The target is a chalcone isomerase domain-containing protein from Alphaproteobacteria.

Target sequence: MVKFSLRVLTILILTFLGSNATAQTAMIEKFVPEAALVGEARFKVLLFPVYDASLYAPNGNYKKSGPLVLVLNYISDLKKDRIVSTTVKTFKRREMGSSSDIKNWRKIMGEHFSDVQKGDRIMIAFPDTQTVVFSTNGSDPTYVADERFSIAFRDLWLGENIRNKGFQNKLLGLK

Starting minibinder: MELLLDKDSSIDEFKKRAKEVIKEFDEENGEENSLDFADFLDDDEYKIIRKKFLKAAKKYKDDDALIKAFIATLIKFFFNS

Backbone model:
């Protein structure tokens, strides 16, 4: 009895984990050929964890204008309006676009973002410099075809003017 | 801490002091520059934070406790709004 129940439980756990890993890997590989992990970093606000970010690139080798995927595994709940407003303020502070650009980018984010809950997994793919792809918890992806947005949006994590260098270095696999 | 407790200061003065406290908090905890958090909030949000902080701060006289209360106010506001 225990032997049979343990074997069934083990198979279900492995099947479940394997199916999730395969589905996640397949989605990432759809947008990044030969995708492999570059690095991982925890984003915090005042020591309070918000999400764990994982960066994927071809063969695990990040290139500035190359294809990449970011996966954000949320540790905290956040409202969409908070995510959008903080991102808009970051775009303004870093002077990443004109007022007209930022107004357009606010609209794009309002259309593609959602509230997040603890445990939510957000995929953000940059298959080229002109496209951003969003998927929440493995949902059907949504697409943004906007070069200026694509460049600015990836620069939120990977731009040279980021304040949190420790976070970025870990995300890039450098420390 | 005196500037954070000054209910008559301008919102710009309050924000400037809040940024200093946030920076000191990060440095004491071995974190790199997280002033991005301070810029995530607008003036109206900081007015609400000051009101909530001043109410919470009435219980405390110790500067370390006041700093913790201020940081807690910021965290609660950011994640609940």
């Amino acid at each position: 009895m225990v032997k049979f129940s343990l074997r069934v439980l083990t198979i279900l756990i492995l099947t479940f984990l394997g199916s999730n890993a395969t589905a996640q890997t397949a989605m990432i590989e759809k947008f990044v050929p030969e995708a492999a992990l570059v690095g991982e970093a925890r984003f915090k606000v005042l020591l309070f964890p918000v999400y764990d970010a994982s960066l994927y690139a071809p063969n695990g080798n990040y290139k500035k204008s190359g294809p990449l995927v970011l996966v954000l595994n949320y540790i905290s709940d956040l409202k969409k309006d908070r995510i959008v407003s903080t991102t808009v303020k970051t775009f303004k502070r870093r002077e990443m676009g004109s007022s007209s650009d930022i107004k357009n980018w606010r609209k794009i984010m309002g259309e593609h973002f959602s509230d997040v809950q603890k445990g939510d997994r957000i995929m953000i793919a940059f298959p080229d410099t002109q496209t951003v792809v969003f998927s929440t918890n493995g949902s059907d992806p949504t697409y943004v075809a906007d070069e200026r947005f694509s460049i600015a949006f990836r620069d939120l994590w990977l731009g040279e003017n980021i304040r949190n260098k420790g976070f970025q270095n870990k995300l890039l696999g450098l420390k | 801490m005196e500037l954070l407790l000054d209910k008559d200061s301008s919102i710009d003065e309050f924000k400037k002091r809040a940024k200093e406290v946030i920076k000191e908090f990060d440095e004491e905890n071995g974190e790199e520059n997280s002033l991005d958090f301070a810029d995530f909030l607008d003036d109206d949000e900081y007015k609400i934070i000051r009101k909530k902080f001043l109410k919470a701060a009435k219980k405390y006289k110790d500067d370390d406790a006041l700093i913790k209360a201020f940081i807690a106010t910021l965290i609660k506001f950011f994640f609940n709004s």

Every structure and binding outcome here comes from prediction, not measurement.

## Step 1: Positions 74 and 78

What happens when L74H and F78Q put polar side chains on the binder's fourth helix?

Result: The variant ranks far lower than its parent, the starting design. In the parent, L74 rests against target L46, and F78 against target L78, R82 and T86. The variant cannot be placed reliably on the target, perhaps because it gives up hydrophobic packing.

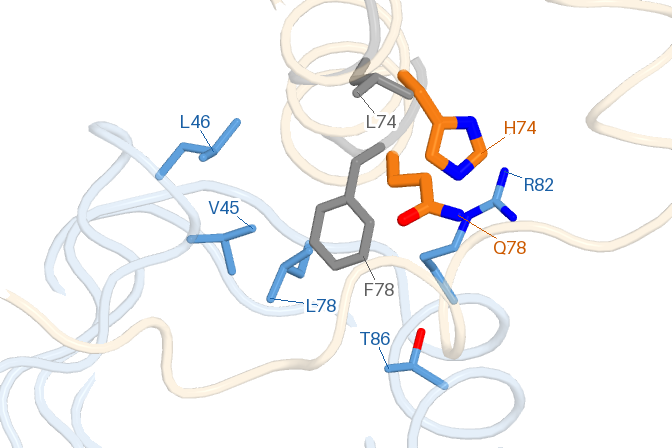
L74H and F78Q near target L46, L78 and R82, with old side chains gray, new ones orange and target residues blue. In every panel, a dashed line is a polar contact in that particular model; some don't hold up in repeat predictions, and the text doesn't count them.

## Step 2: Positions 39 and 40

How do D39E and F40L fare in the binder's second helix?

Result: The ranking is about level, and the parent stays. Like D39, E39 forms salt bridges with target R93 and R163. L40 leans on target K89, whereas F40 contacts target T86, and binder S34 gains a backbone partner in target L46. Gains and losses may offset each other.

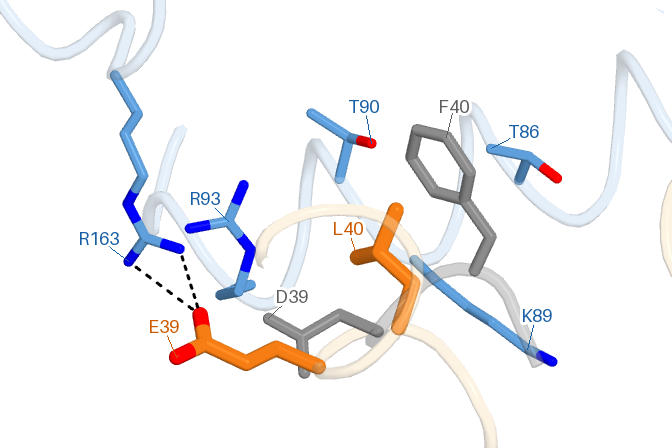
D39E and F40L beside target T86, K89, R93 and R163.

## Step 3: Positions 34 and 68

What follows from S34G in the second helix together with K68R in the fourth?

Result: The pair comes out ahead in the prediction and is carried into the new parent. Neither position touches the target steadily, before or after. Binder F79 picks up target V45, but the contacts neither explain the gain clearly nor show which mutation matters.

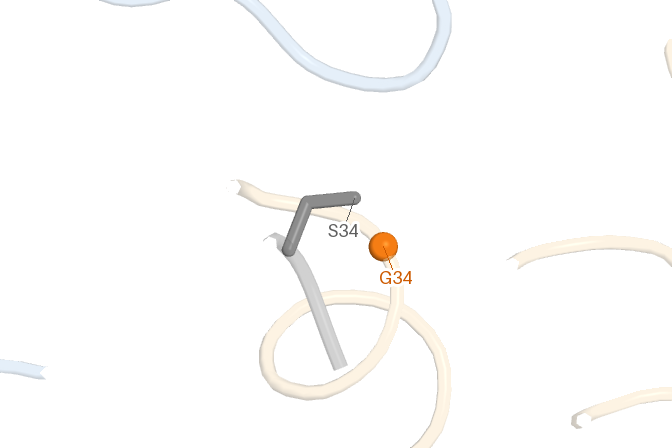
S34G, with no target residue near enough to draw.

## Step 4: Position 40

What does F40L do without D39E, in the current parent?

Result: It is predicted to bind worse. The residue keeps its backbone hydrogen bond to target K89, but its packing shifts from target T86 to K89 and T90. The aromatic ring may fit this target helix better than leucine does.

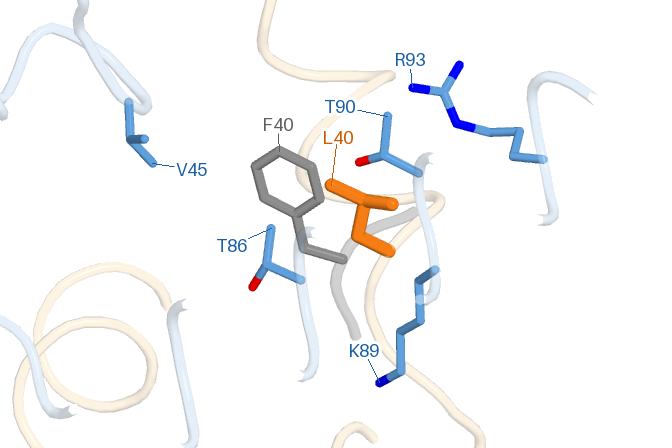
F40L among target T86, K89 and T90.

## Step 5: Position 74

How does the binder respond to a shorter hydrophobic side chain, L74V?

Result: It falls far behind in the prediction. L74 only grazes target L46 in this parent, while V74 packs against it, so the local contact does not explain the drop. Binder F78 loses target T86 and binder F79 loses target V45, suggesting that leucine helps position the fourth helix.

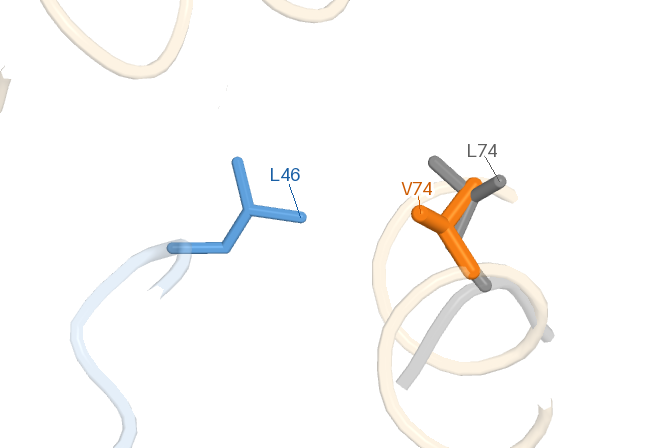
L74V next to target L46.

## Step 6: Positions 39 and 78

What is the effect of combining D39L with F78Y?

Result: Predicted binding is much worse. D39 lies against target R93 and pairs with target R163, whereas uncharged L39 hardly reaches either. Y78 keeps target L78 but trades packing against target R82 and T86 for V45. The missing charge, the added hydroxyl or both could be responsible.

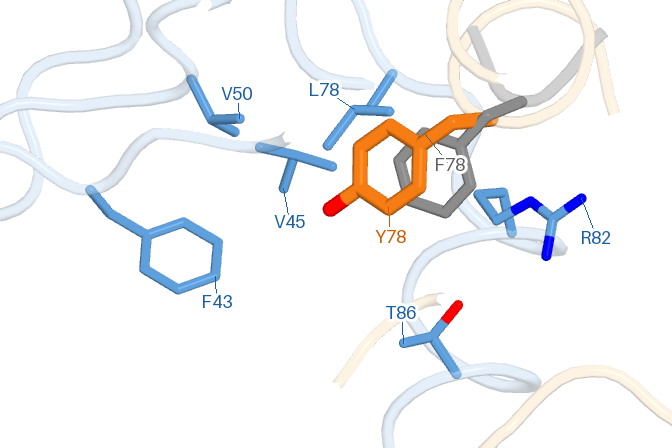
F78Y amid target V45, L78, R82 and T86.

## Step 7: Positions 36 and 45

What if D36N and E45Q turn acids in the second and third helices into amides?

Result: The design ranks far below the parent. D36 forms salt bridges with target R93 and R163, and E45 with target R82 and K89. N36 instead hydrogen-bonds to target T86, T90 and R93, while Q45 just brushes R82. This basic surface seems to prefer charged partners, though the mutations are not tested separately.

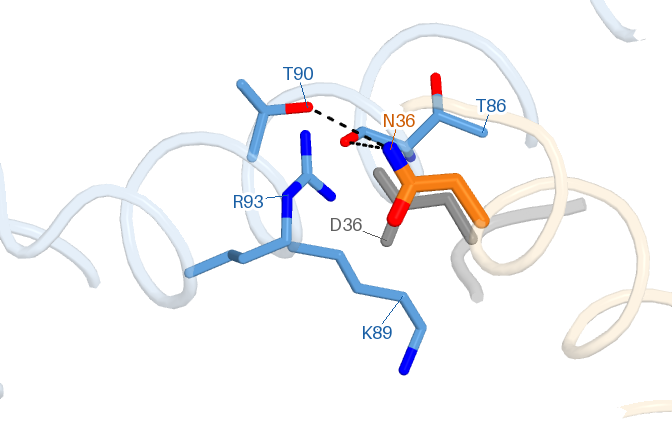
D36N near target T86, T90 and R93, with the old binder overlaid on the new pose.

## Step 8: Positions 33 and 41

Where do N33W in the second helix and L41E in the following loop leave the design?

Result: It ranks much lower, with no dependable binding pose. In the parent, N33 nestles against target F43, K44 and N164, hydrogen-bonding to N164 and the K44 backbone. L41 only skims target R82 and K89. Tryptophan may be too bulky for its site, but L41E could also contribute.

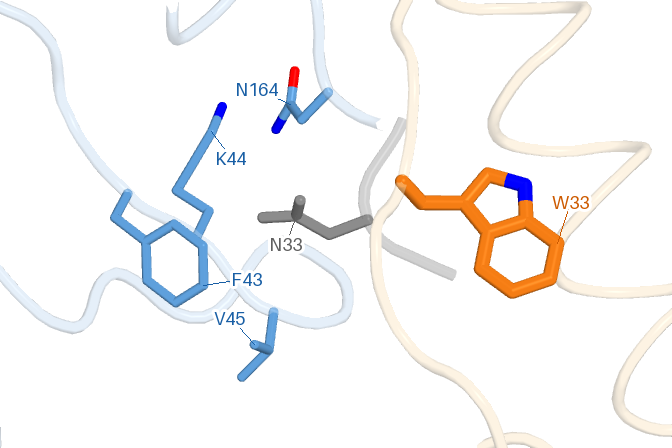
N33W overlaid on the parent's pose, beside target F43, K44 and N164.

## Step 9: Position 36

What comes of D36E, which lengthens the side chain and keeps its charge?

Result: The variant is predicted to bind far worse. E36 still pairs with target R93, but takes target R94 in place of R163, which D36 both packs against and pairs with. Since N36 also lacks that contact, aspartate's combination of length and charge probably matters.

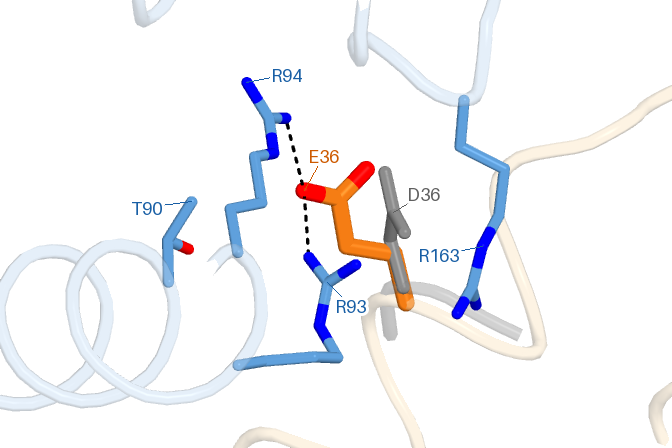
D36E with target R93, R94 and R163.

## Step 10: Position 33

How does the binder fare with N33K?

Result: It comes out far behind in the prediction. K33 still touches target N164 but loses asparagine's hydrogen bonds and its packing against target F43 and K44. The salt bridge from binder E31 to target K44 also disappears. A compact amide seems to suit this site, consistent with step 8.

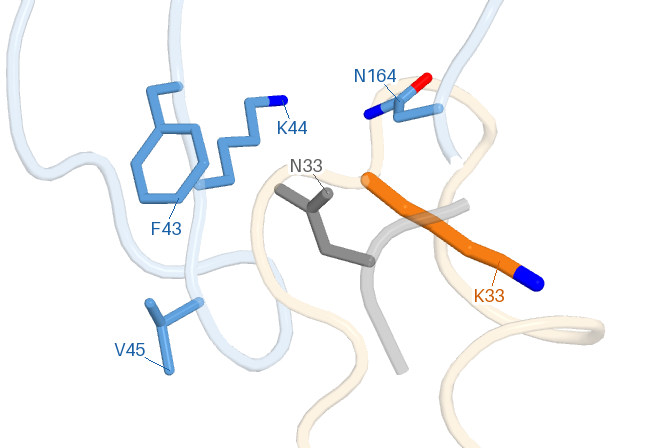
N33K facing target F43, K44 and N164.

## Step 11: Position 25

What does F25K do in the binder's first helix?

Result: The ranking drops steeply, and the prediction finds no trustworthy pose. F25 covers L46 and L47 in a target loop. A charged lysine is probably a poor partner for those hydrophobic side chains.

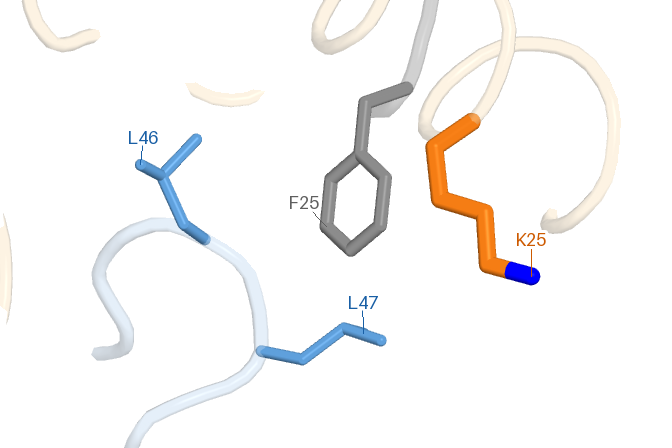
F25K overlaid on the parent's pose, beside target L46 and L47.

## Step 12: Position 78

What happens when F78L replaces the ring with an aliphatic side chain?

Result: This variant ranks far lower. The new leucine keeps its contacts with target R82 but misses target L78 and T86, which phenylalanine reaches. Binder F37 also loses target L46, and binder D39 loses its arginine partners. Hydrophobicity alone appears insufficient without the ring's size and shape.

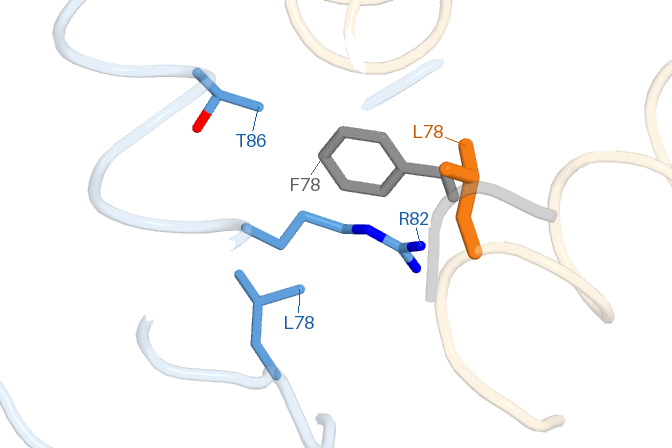
F78L beside target L78, R82 and T86.

## Step 13: Position 40

How does a positive charge, introduced by F40K, affect the design?

Result: It is predicted to bind worse. K40 preserves both the packing against target T86 and the backbone hydrogen bond to target K89. Binder D42 gains a salt bridge to K89, while binder D36 loses its bridge to target R163. As in step 4, the ring may help seat the second helix.

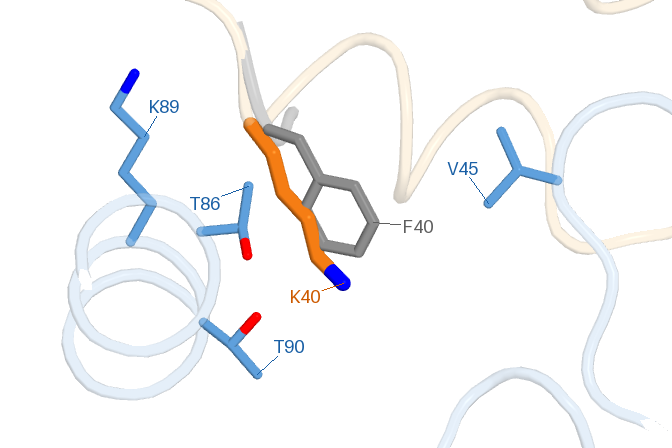
F40K near target T86, K89 and T90.

## Step 14: Position 80

What does N80F do near the end of the fourth helix?

Result: The variant ranks higher and becomes the parent. N80 scarcely meets target K79, whereas F80 lies against target F48. Binder E32 gains contacts with target G166 and F167, although other contacts go, including binder E45's salt bridge to target K89. The added aromatic packing plausibly outweighs those losses.

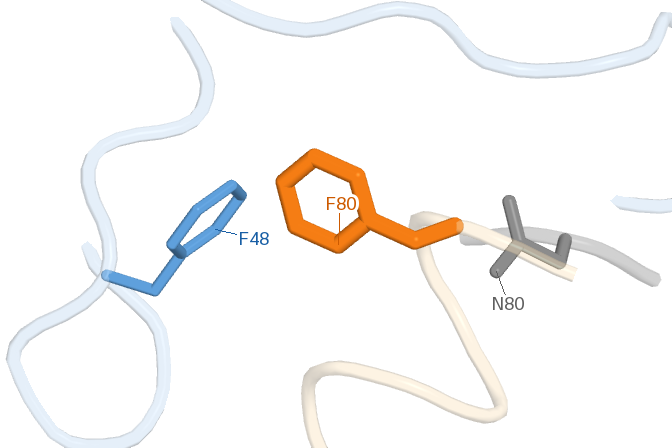
N80F next to target F48.

## Step 15: Positions 25 and 31

How does F25L fare alongside E31H in the loop after the first helix?

Result: The pair lands far behind the parent in the prediction. L25 keeps target L46 but lets go of L47. E31 contacts target L47 and pairs with target K44, while H31 only brushes target R163 and N164. Either mutation could loosen the hold on the target's K44–L47 stretch.

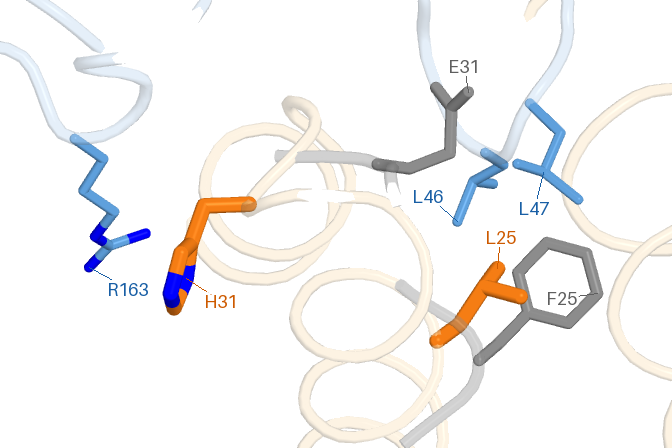
F25L and E31H near target L46, L47 and R163, with the old binder overlaid on the new pose.

## What the predictions favor

The best design carries S34G, K68R and N80F, and ranks far higher than the start.

Final sequence: MELLLDKDSSIDEFKKRAKEVIKEFDEENGEENGLDFADFLDDDEYKIIRKKFLKAAKKYKDDDALIRAFIATLIKFFFFS

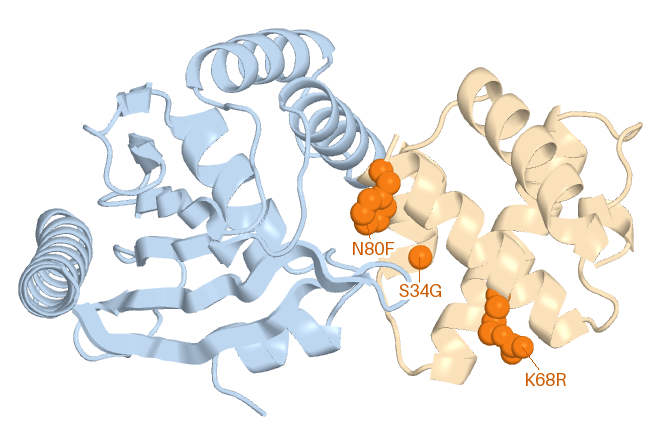
The final complex, with the target pale blue, the binder pale orange and side chains that differ from the start as orange spheres.

The predictions favor hydrophobic cover for target V45, L46, L47 and F48, supplied by binder F25, F37, I71, I75, F79 and F80. They also favor phenylalanine at binder positions 40 and 78, against the target helix bearing T86, and leucine at 74 despite its slight direct contact.

The target's basic residues are best matched by acids: binder E31 for target K44, binder D36 and D39 for target R93 and R163, and binder E45 for target R82. Asparagine at binder position 33 adds hydrogen bonds to target K44 and N164.

The clearest substitutions to avoid, on these predictions, are lysine at binder positions 25, 33 or 40, leucine at 40 or 78, valine at 74 and glutamate at 36. Side-chain length and shape appear to matter even when charge or hydrophobicity is preserved.